Interviewer: The target is a type II toxin-antitoxin system prevent-host-death family antitoxin from Betaproteobacteria.

Target sequence: MRKAQQTRSLVAAWFDFLPPSEMPVAQTIHKTIRATVTELTETIRQGNLLLSMNGEPLLAIAPVRDQVNLLIFNGAEVEARLGPLEGVGRRQRQVAFPSASPVDIARVELVARTSAEVARKQHTHIDHH

Starting nanobody, numbered sequentially along the chain: QVQLVETGGGLVQAGGSLRLSCAASGNTPSIDIVGWFRQAPGKQRELVAAILSPDNIDYADSVKGRFTISRDNTKGSVYLQMNSLKPEDTAVYYCAALRIRGDEITRLYWGRGTQVTVSS

Predicted structure:
């Protein structure tokens, strides 16, 4: 007799739908971001794991064929601090993590930390009005 | 109450094709993510193919180029076209669907599975 499956968290259920080659990469990126930036909230948007700060999108974990992309919604500002990033949009940038390679944890930490720092400064300036 | 029902499994010769279908019964709300999983005897269940969003379809490496997942939003049906089948594709195939309701509520639905057997 099978026991009824308990309700799963949104994030855990989302990971179940990732291919085996991509799921460990996405999990490592997710754990690293959560350990680096503690004030993020999470939802699933358009198939991606969206991480928001103060109700504003900050980062997303976007599985694609053979890689996982870390999307950076304040990417132009992050690029100004860290050097060139991928992306053709006005502000959004990304970093690709191939499924065939170990995750560069230090790079995830640096991007997440920088993105969060930029966002905190922008929030602080708004609050002074 | 939503139930997922898979059809289209069976016995097929290596190199052959099968098309699996998955339909929801009952009053079905919108489903956000759908996928096909498989489980061979003595192995863990694994993702085969998923539609994560209309623009984001992904496959396990072992089936890329041979399998195609698709969805008919009018009928609420999900399909898995399986071409160039190999004996190692032999498994019970499961349809799964994830319904996302804001930030709090997630429902994960599983079908009962359909057997696919590929003979050499």
């Amino acid at each position: 007799m099978r026991k009824a499956q308990q309700t799963r968290s949104l994030v855990a259920a989302w990971f179940d739908f990732l291919p085996p080659s991509e799921m460990p990469v996405a999990q490592t990126i997710h754990k690293t971001i959560r350990a680096t930036v503690t004030e993020l909230t999470e939802t699933i948007r358009q198939g991606n794991l969206l991480l928001s700060m103060n109700g504003e999108p900050l980062l997303a974990i976007a599985p694609v064929r053979d890689q996982v992309n870390l999307l950076i919604f304040n990417g132009a500002e992050v690029e100004a601090r860290l050097g060139p990033l991928e992306g053709v949009g006005r502000r959004q940038r990304q970093v690709a993590f191939p499924s065939a390679s170990p995750v560069d944890i230090a790079r995830v930490e640096l991007v997440a930390r920088t993105s969060a720092e930029v966002a905190r400064k922008q929030h602080t300036h708004i609050d002074h009005h | 109450q939503v139930q997922l029902v898979e059809t289209g499994g069976g016995l097929v010769q290596a190199g052959g094709s099968l098309r699996l279908s998955c339909a929801a019964s009952g009053n079905t709300p919108s489903i956000d993510i759908v996928g096909w999983f498989r489980q061979a005897p003595g192995k863990q269940r694994e993702l085969v193919a998923a539609i994560l969003s209309p623009d984001n379809i992904d496959y396990a490496d072992s089936v890329k180029g041979r399998f195609t997942i698709s969805r008919d939003n009018t009928k609420g049906s999900v399909y898995l076209q399986m071409n160039s089948l190999k004996p190692e594709d032999t498994a019970v195939y499961y349809c799964a669907a994830l319904r996302i309701r804001g930030d709090e509520i997630t429902r994960l639905y599983w079908g009962r599975g359909t057997q696919v057997t590929v003979s050499s």

All structures and outcomes here are model predictions, not experimental results.

The first step edits the binder's Asn56 to His. Is that variant a stronger or weaker binder than the starting design?

Designer: Weaker, by prediction. Asn56, in CDR2, hydrogen-bonds to the backbone of target Pro63. Histidine keeps that bond and adds packing against the proline, while the binder's Leu52 loses touch with it. The ring may crowd this spot. Asn56 stays.

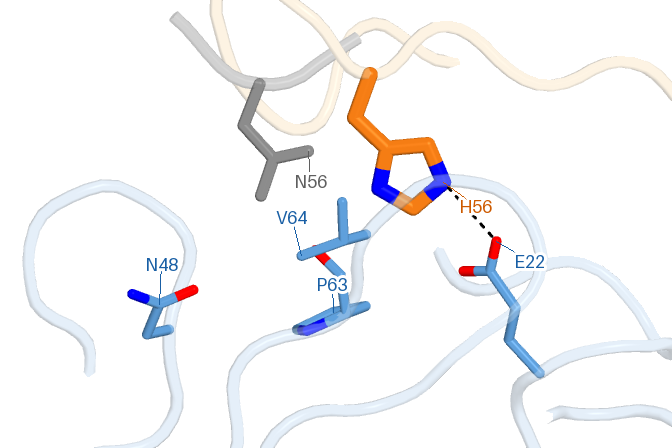
Asn56 to His near target Glu22, Asn48, Pro63 and Val64, with the old side chain gray, the new one orange and target residues blue. Here and below, any dashes link polar atoms that lie close in one sampled model; the text goes by what most predictions agree on, which may be fewer bonds.

Interviewer: Does Asp32 to Ala hurt binding?

Designer: No, it is predicted to help, and the variant becomes the working design. Neither side chain at this CDR1 position holds a steady contact with the target. The binder's Asp103 does begin to rest against target Arg45, so the benefit may be indirect, through how the loops settle.

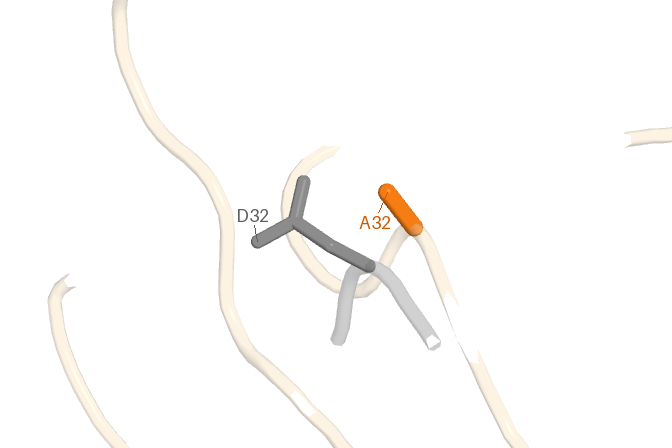
Asp32 to Ala, with no target residue near enough to draw.

Interviewer: Should Leu98 to Val, paired with Thr106 to Phe, be avoided?

Designer: Yes, predicted binding drops sharply, with no reliable placement on the target. In CDR3, Leu98 lies against Ala13, Trp14 and Phe17 of a target helix, while Thr106 only grazes target Leu10. Valine may be too short or phenylalanine too bulky, but the effects can't be separated.

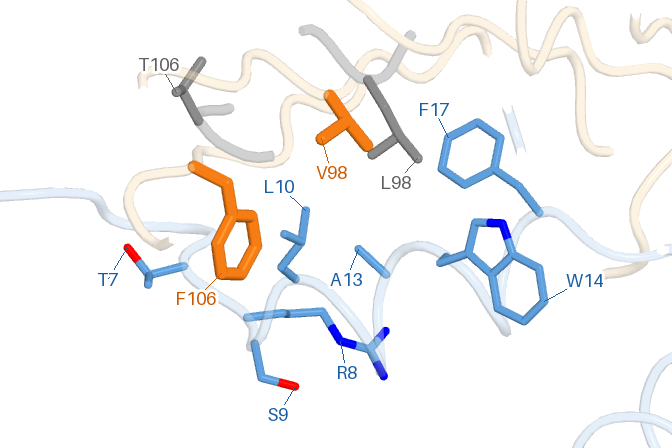
Leu98 to Val and Thr106 to Phe beside target Leu10, Ala13, Trp14 and Phe17.

Interviewer: How does Ser53 to Asn alter the way the binder recognises the target?

Designer: Predicted recognition worsens greatly. Ser53, in CDR2, sits against target Gln46. Asparagine keeps that contact and adds a hydrogen bond to its backbone, and the binder's Asp61 is no longer near the like-charged target Asp66. Both look favorable, so the contacts don't explain the loss. Ser53 stays.

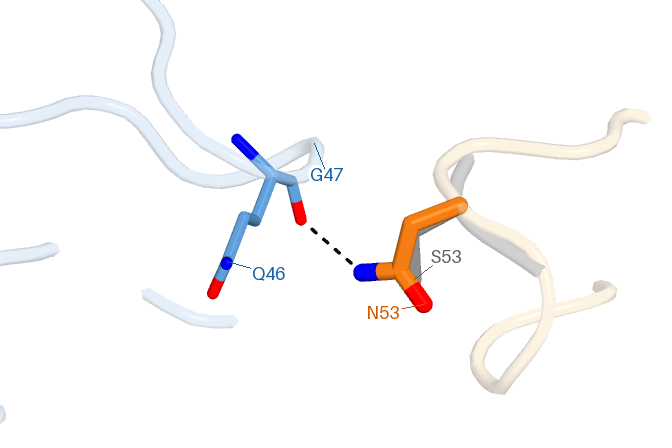
Ser53 to Asn beside target Gln46 and Gly47.

Interviewer: Is the Asp58 to Asn variant stronger or weaker than the working design?

Designer: Weaker, in the model. Asp58, in CDR2, touches target Pro19 and lies near the negative target Glu22. Asparagine keeps the proline contact and removes the repulsion. The binder's Ala50 gains contact with target Phe17, but Leu52 comes away from target Leu18 and Pro63. Removing the charge is evidently not enough.

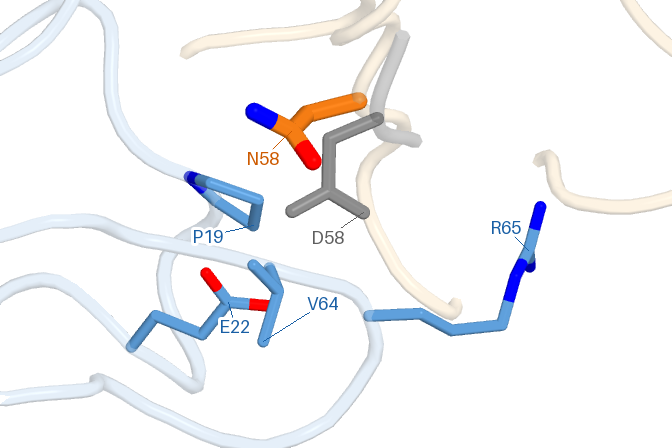
Asp58 to Asn near target Pro19, Glu22, Val64 and Arg65.

Interviewer: Does Leu52 to His hurt binding?

Designer: Yes, badly, according to the prediction. Leu52, in CDR2, nestles against target Leu18 and Pro63, whereas histidine finds no lasting contact and the binder shifts. Its Asp103 and Glu104 pick up target Gln46 and Arg45, respectively, but its Leu47 leaves target Leu18 and Pro19, and Asn56 loses its hydrogen bond. This hydrophobic patch seems to suit a polar ring poorly.

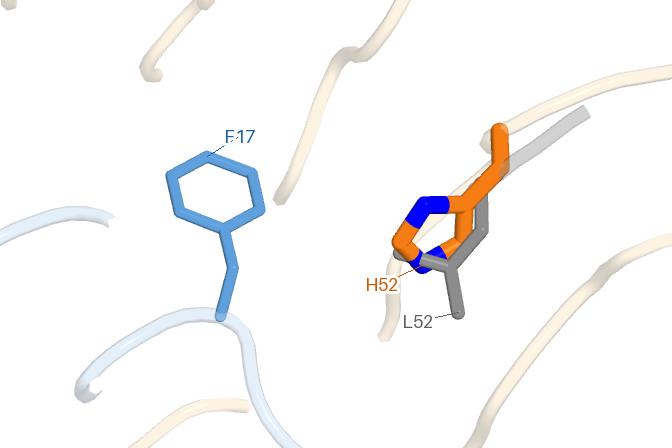
Leu52 to His near target Phe17, with the old binder laid onto the new pose.

Interviewer: Should Val34 to Leu be avoided?

Designer: Yes, expected binding falls steeply, and the model can't settle on a pose. Val34, in CDR1, only brushes target Phe17. This position usually points into a nanobody's core, so a longer side chain may disturb the surface that receives the phenylalanine.

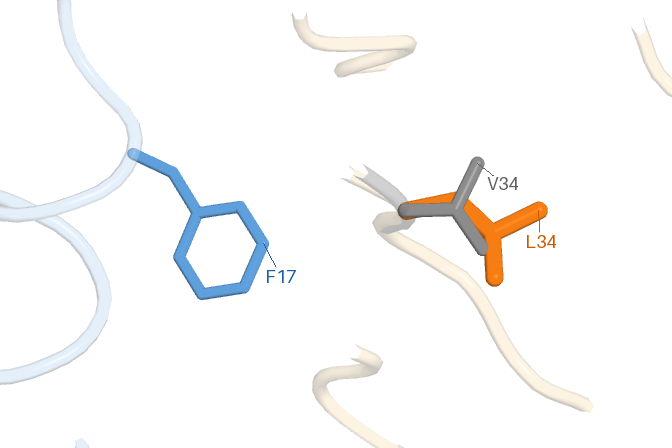
Val34 to Leu near target Phe17.

Interviewer: How do Asn56 to Met and Glu104 to Leu together alter recognition?

Designer: It worsens greatly in the prediction, leaving no dependable pose. Methionine can't replace the side-chain hydrogen bonding of Asn56, which engages the backbone of target Pro63. Leucine can't form the salt bridge that Glu104, in CDR3, makes with target Lys3. Either loss could matter, and both edits are dropped.

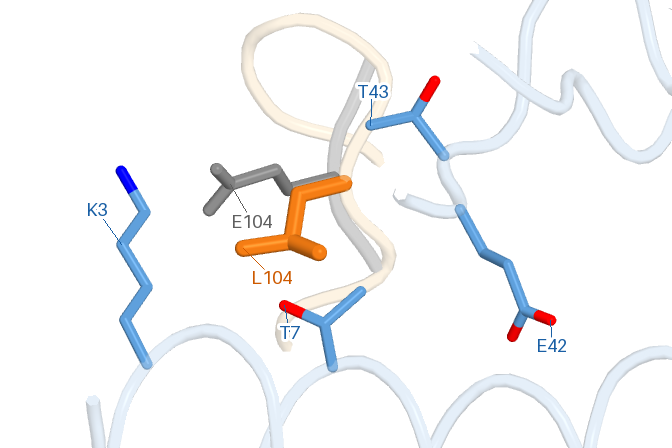
Glu104 to Leu near target Lys3, Thr7, Glu42 and Thr43, with the variant laid onto the earlier pose.

Interviewer: With Leu52 to Asp and Ile100 to Thr, is the binder stronger or weaker?

Designer: Far weaker, as modelled, with no convincing bound arrangement. Leu52 covers target Leu18 and Pro63, and Ile100, in CDR3, meets target Ile44. Both edits put polar groups into hydrophobic contacts. The result agrees with histidine at 52, though either edit could be responsible here.

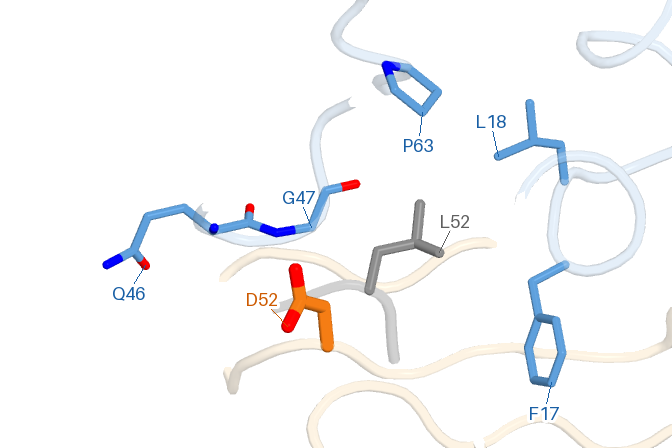
Leu52 to Asp near target Phe17, Leu18 and Pro63, with the variant laid onto the earlier pose.

Interviewer: Does Gly35 to Tyr hurt binding?

Designer: Yes, the predicted loss is large, and the pose becomes uncertain. Gly35, in CDR1, makes only glancing contact with target Phe17. Having no side chain may be its contribution, since tyrosine would plausibly fill the space the target's ring needs.

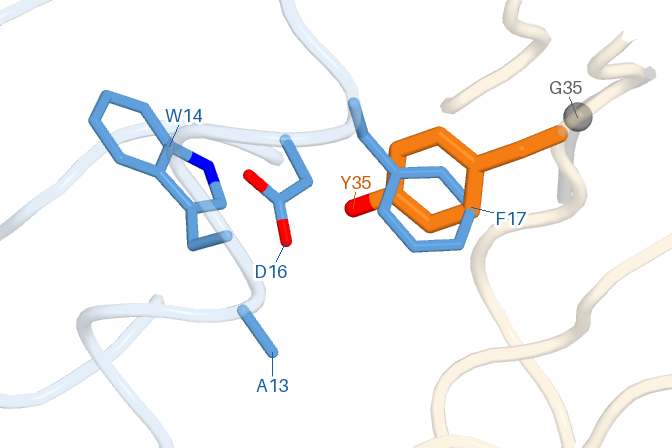
Gly35 to Tyr near target Ala13, Trp14, Asp16 and Phe17, with the variant laid onto the earlier pose.

Interviewer: Should Ser53 to Pro with Leu98 to Trp be avoided?

Designer: Yes, computed binding drops heavily, and no trustworthy pose emerges. Proline could constrain CDR2 where Ser53 meets target Gln46, and tryptophan may not fit where Leu98 meets target Ala13, Trp14 and Phe17. Neither edit can be singled out.

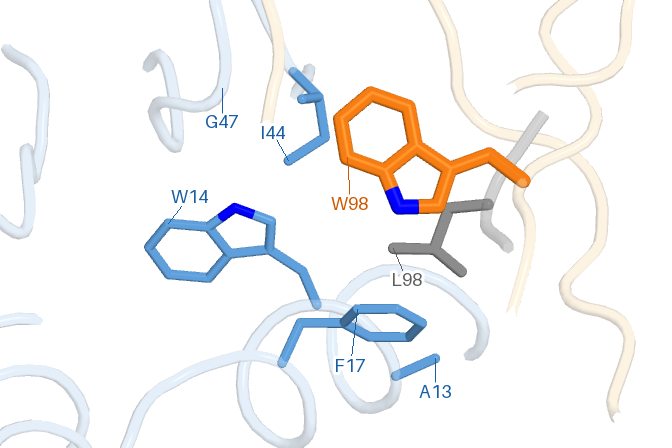
Leu98 to Trp near target Ala13, Trp14, Phe17 and Ile44, with the variant laid onto the earlier pose.

Interviewer: What do Val34 to Tyr and Gly35 to Trp do to recognition?

Designer: Predicted recognition is much worse, without a credible pose. Both original residues lie at the edge of contact with target Phe17. Enlarging either was already costly, so these aromatic rings probably crowd the same site.

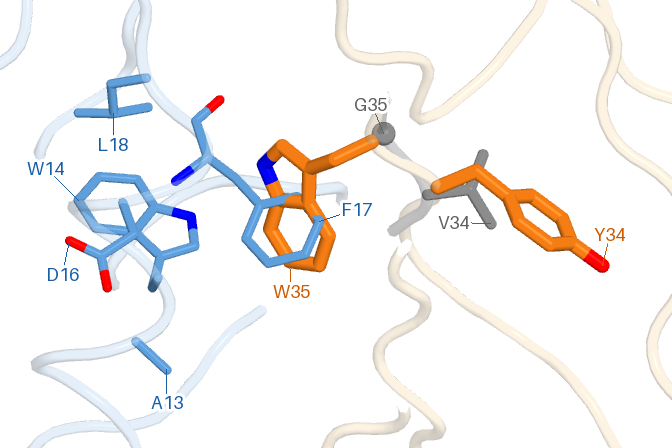
Val34 to Tyr and Gly35 to Trp near target Trp14, Phe17 and Leu18, with the variant laid onto the earlier pose.

Interviewer: Do Pro29 to Ser and Gly102 to Asn make a stronger or weaker binder?

Designer: Stronger, by prediction, and both join the working design. Neither position 29 in CDR1 nor 102 in CDR3 touches the target consistently, before or after. The binder's Ile105 gains contact with target Trp14. Exchanging proline and glycine changes backbone flexibility, which may reposition the loops, but neither edit can take the credit alone.

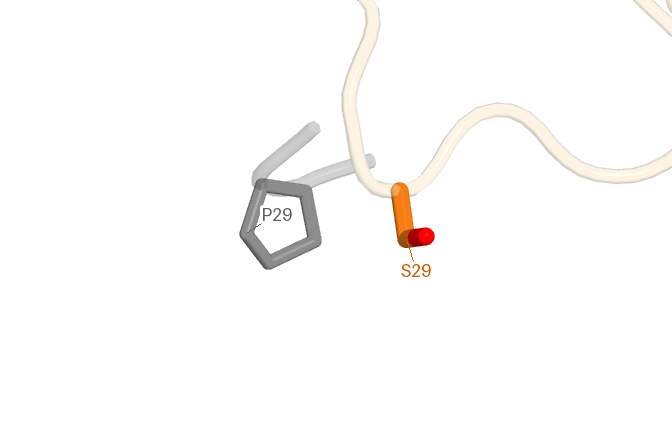
Pro29 to Ser, with no target residue near enough to draw.

Interviewer: Does Ala50 to Pro hurt binding?

Designer: Yes, it is expected to hurt. Ala50, in CDR2, only skims target Phe17. Proline presses more closely against it, but the binder's Ile105 loses target Trp14. The closer contact may come at the cost of backbone strain or a less favorable seating. Ala50 stays.

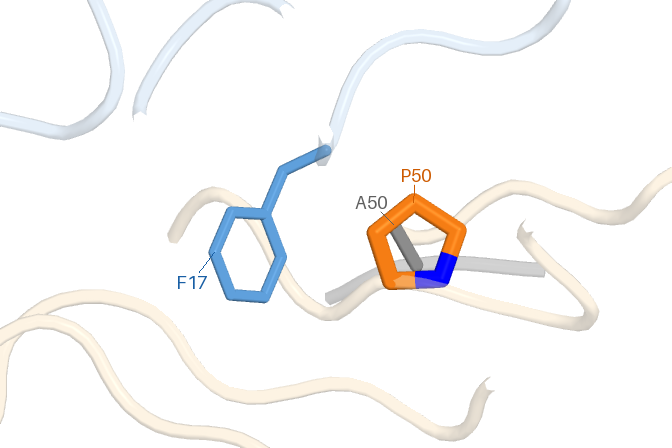
Ala50 to Pro beside target Phe17.

Interviewer: Should Ile33 to Asp be avoided?

Designer: Yes, predicted binding plunges, and the binder has no well-defined position. Ile33, in CDR1, lies against target Phe17. Aspartate would replace that hydrophobic contact with a charge that is probably costly to bury.

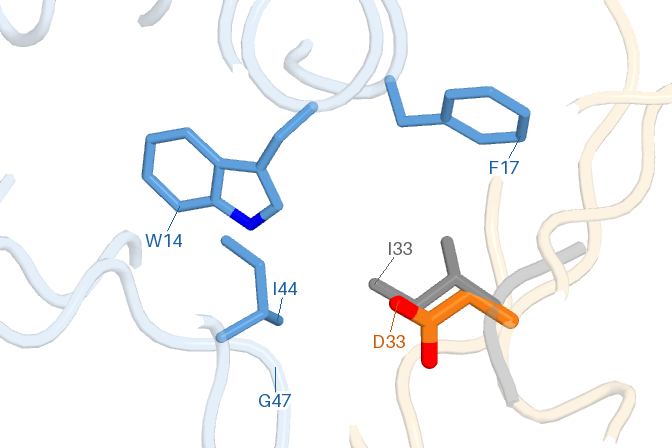
Ile33 to Asp near target Trp14, Phe17 and Ile44, with the variant laid onto the earlier pose.

Interviewer: How does Asp58 to Met alter recognition?

Designer: It improves in the model, and Met58 enters the working design. Methionine keeps the contact with target Pro19, removes the repulsion with Glu22 and packs against Glu22, Pro63 and Val64, although the binder's Leu52 gives up Pro63. Since asparagine also removed the charge and fared worse, the gain probably depends on hydrophobic reach.

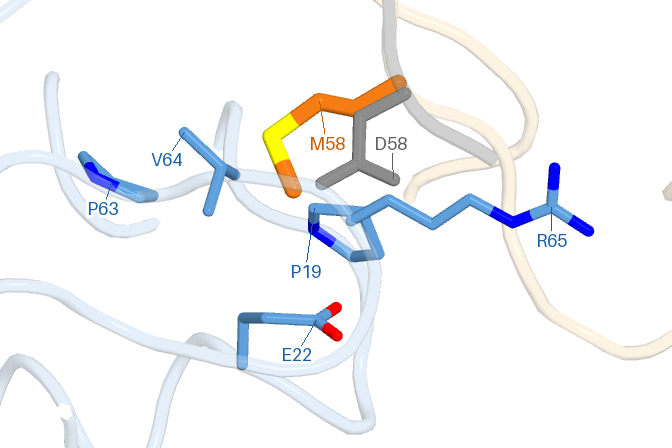
Asp58 to Met among target Pro19, Glu22, Pro63, Val64 and Arg65.

Interviewer: Is the Met58 to Leu variant stronger or weaker?

Designer: Neither, it is predicted to be about on par. Leucine holds target Pro19, Pro63 and Val64 but not Glu22, while the binder's Leu52 regains target Pro63 and loses Phe17. Either hydrophobic side chain seems to serve, and Met58 is retained.

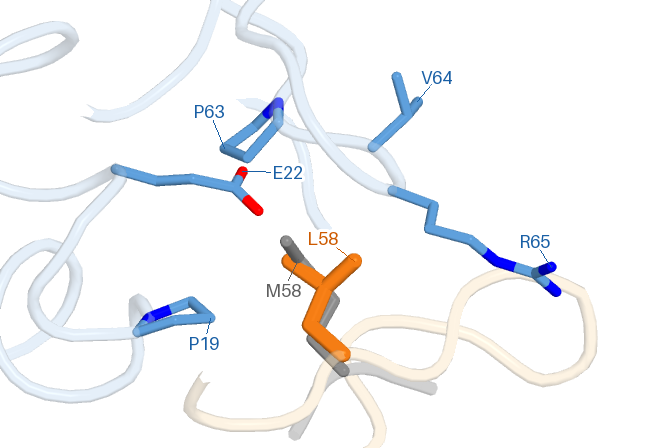
Met58 to Leu among target Pro19, Glu22, Pro63, Val64 and Arg65.

Interviewer: Does Ala97 to Leu hurt binding?

Designer: No, predicted binding is essentially unchanged. At this CDR3 position, both side chains make only marginal contact with target Phe17, so the extra bulk probably points away from it. Ala97 stays.

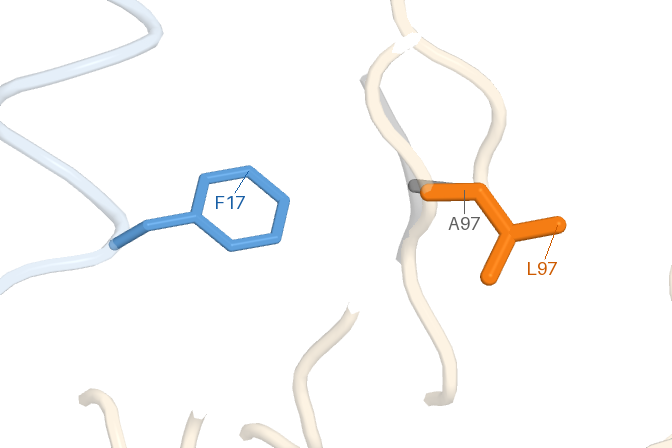
Ala97 to Leu near target Phe17.

Interviewer: Which design comes out best overall?

Designer: The one carrying Pro29 to Ser, Asp32 to Ala, Asp58 to Met and Gly102 to Asn. It is predicted to bind far better than the start, with a confidently modelled interface.

Its sequence is: QVQLVETGGGLVQAGGSLRLSCAASGNTSSIAIVGWFRQAPGKQRELVAAILSPDNIMYADSVKGRFTISRDNTKGSVYLQMNSLKPEDTAVYYCAALRIRNDEITRLYWGRGTQVTVSS

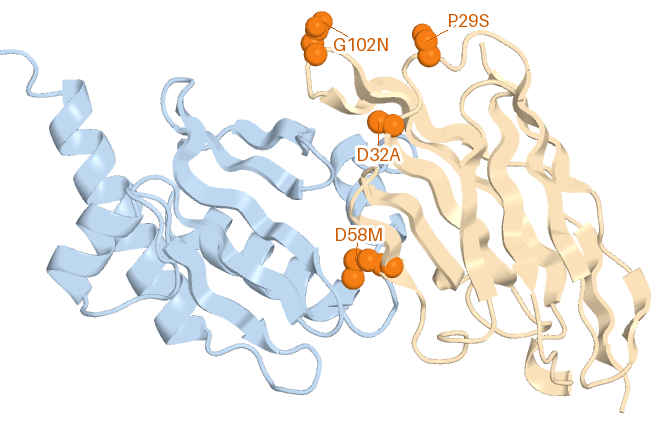
The final complex, with the target pale blue, the binder pale orange and side chains that differ from the start as orange spheres.

Interviewer: What does this target want from a binder?

Designer: The predictions favor a hydrophobic cradle for target Phe17, formed by the binder's Ile33, Phe37, Leu47, Leu52, Ala96, Leu98 and Leu108, with Val34, Gly35 and Ala50 left as they are around it. Beside that, they favor methionine or leucine at binder position 58, covering target Pro19, Pro63 and Val64. In CDR3, hydrophobic Ile100 and Ile105 meet target Ile44, and Ile105 also reaches target Leu10.

Polar contacts complete the modelled interface. The binder's Asn56 hydrogen-bonds to the backbone of target Pro63, and its Lys64 forms a salt bridge with target Asp66. Its Asp103 pairs with target Arg45 and makes a backbone hydrogen bond with target Ile44.

The predictions argue against polar or charged replacements at binder positions 33 and 52, extra bulk at 34 and 35, proline at 50, asparagine at 53 or 58, and histidine at 56. An added contact doesn't guarantee a better design here, and loop edits away from the target can improve predicted binding.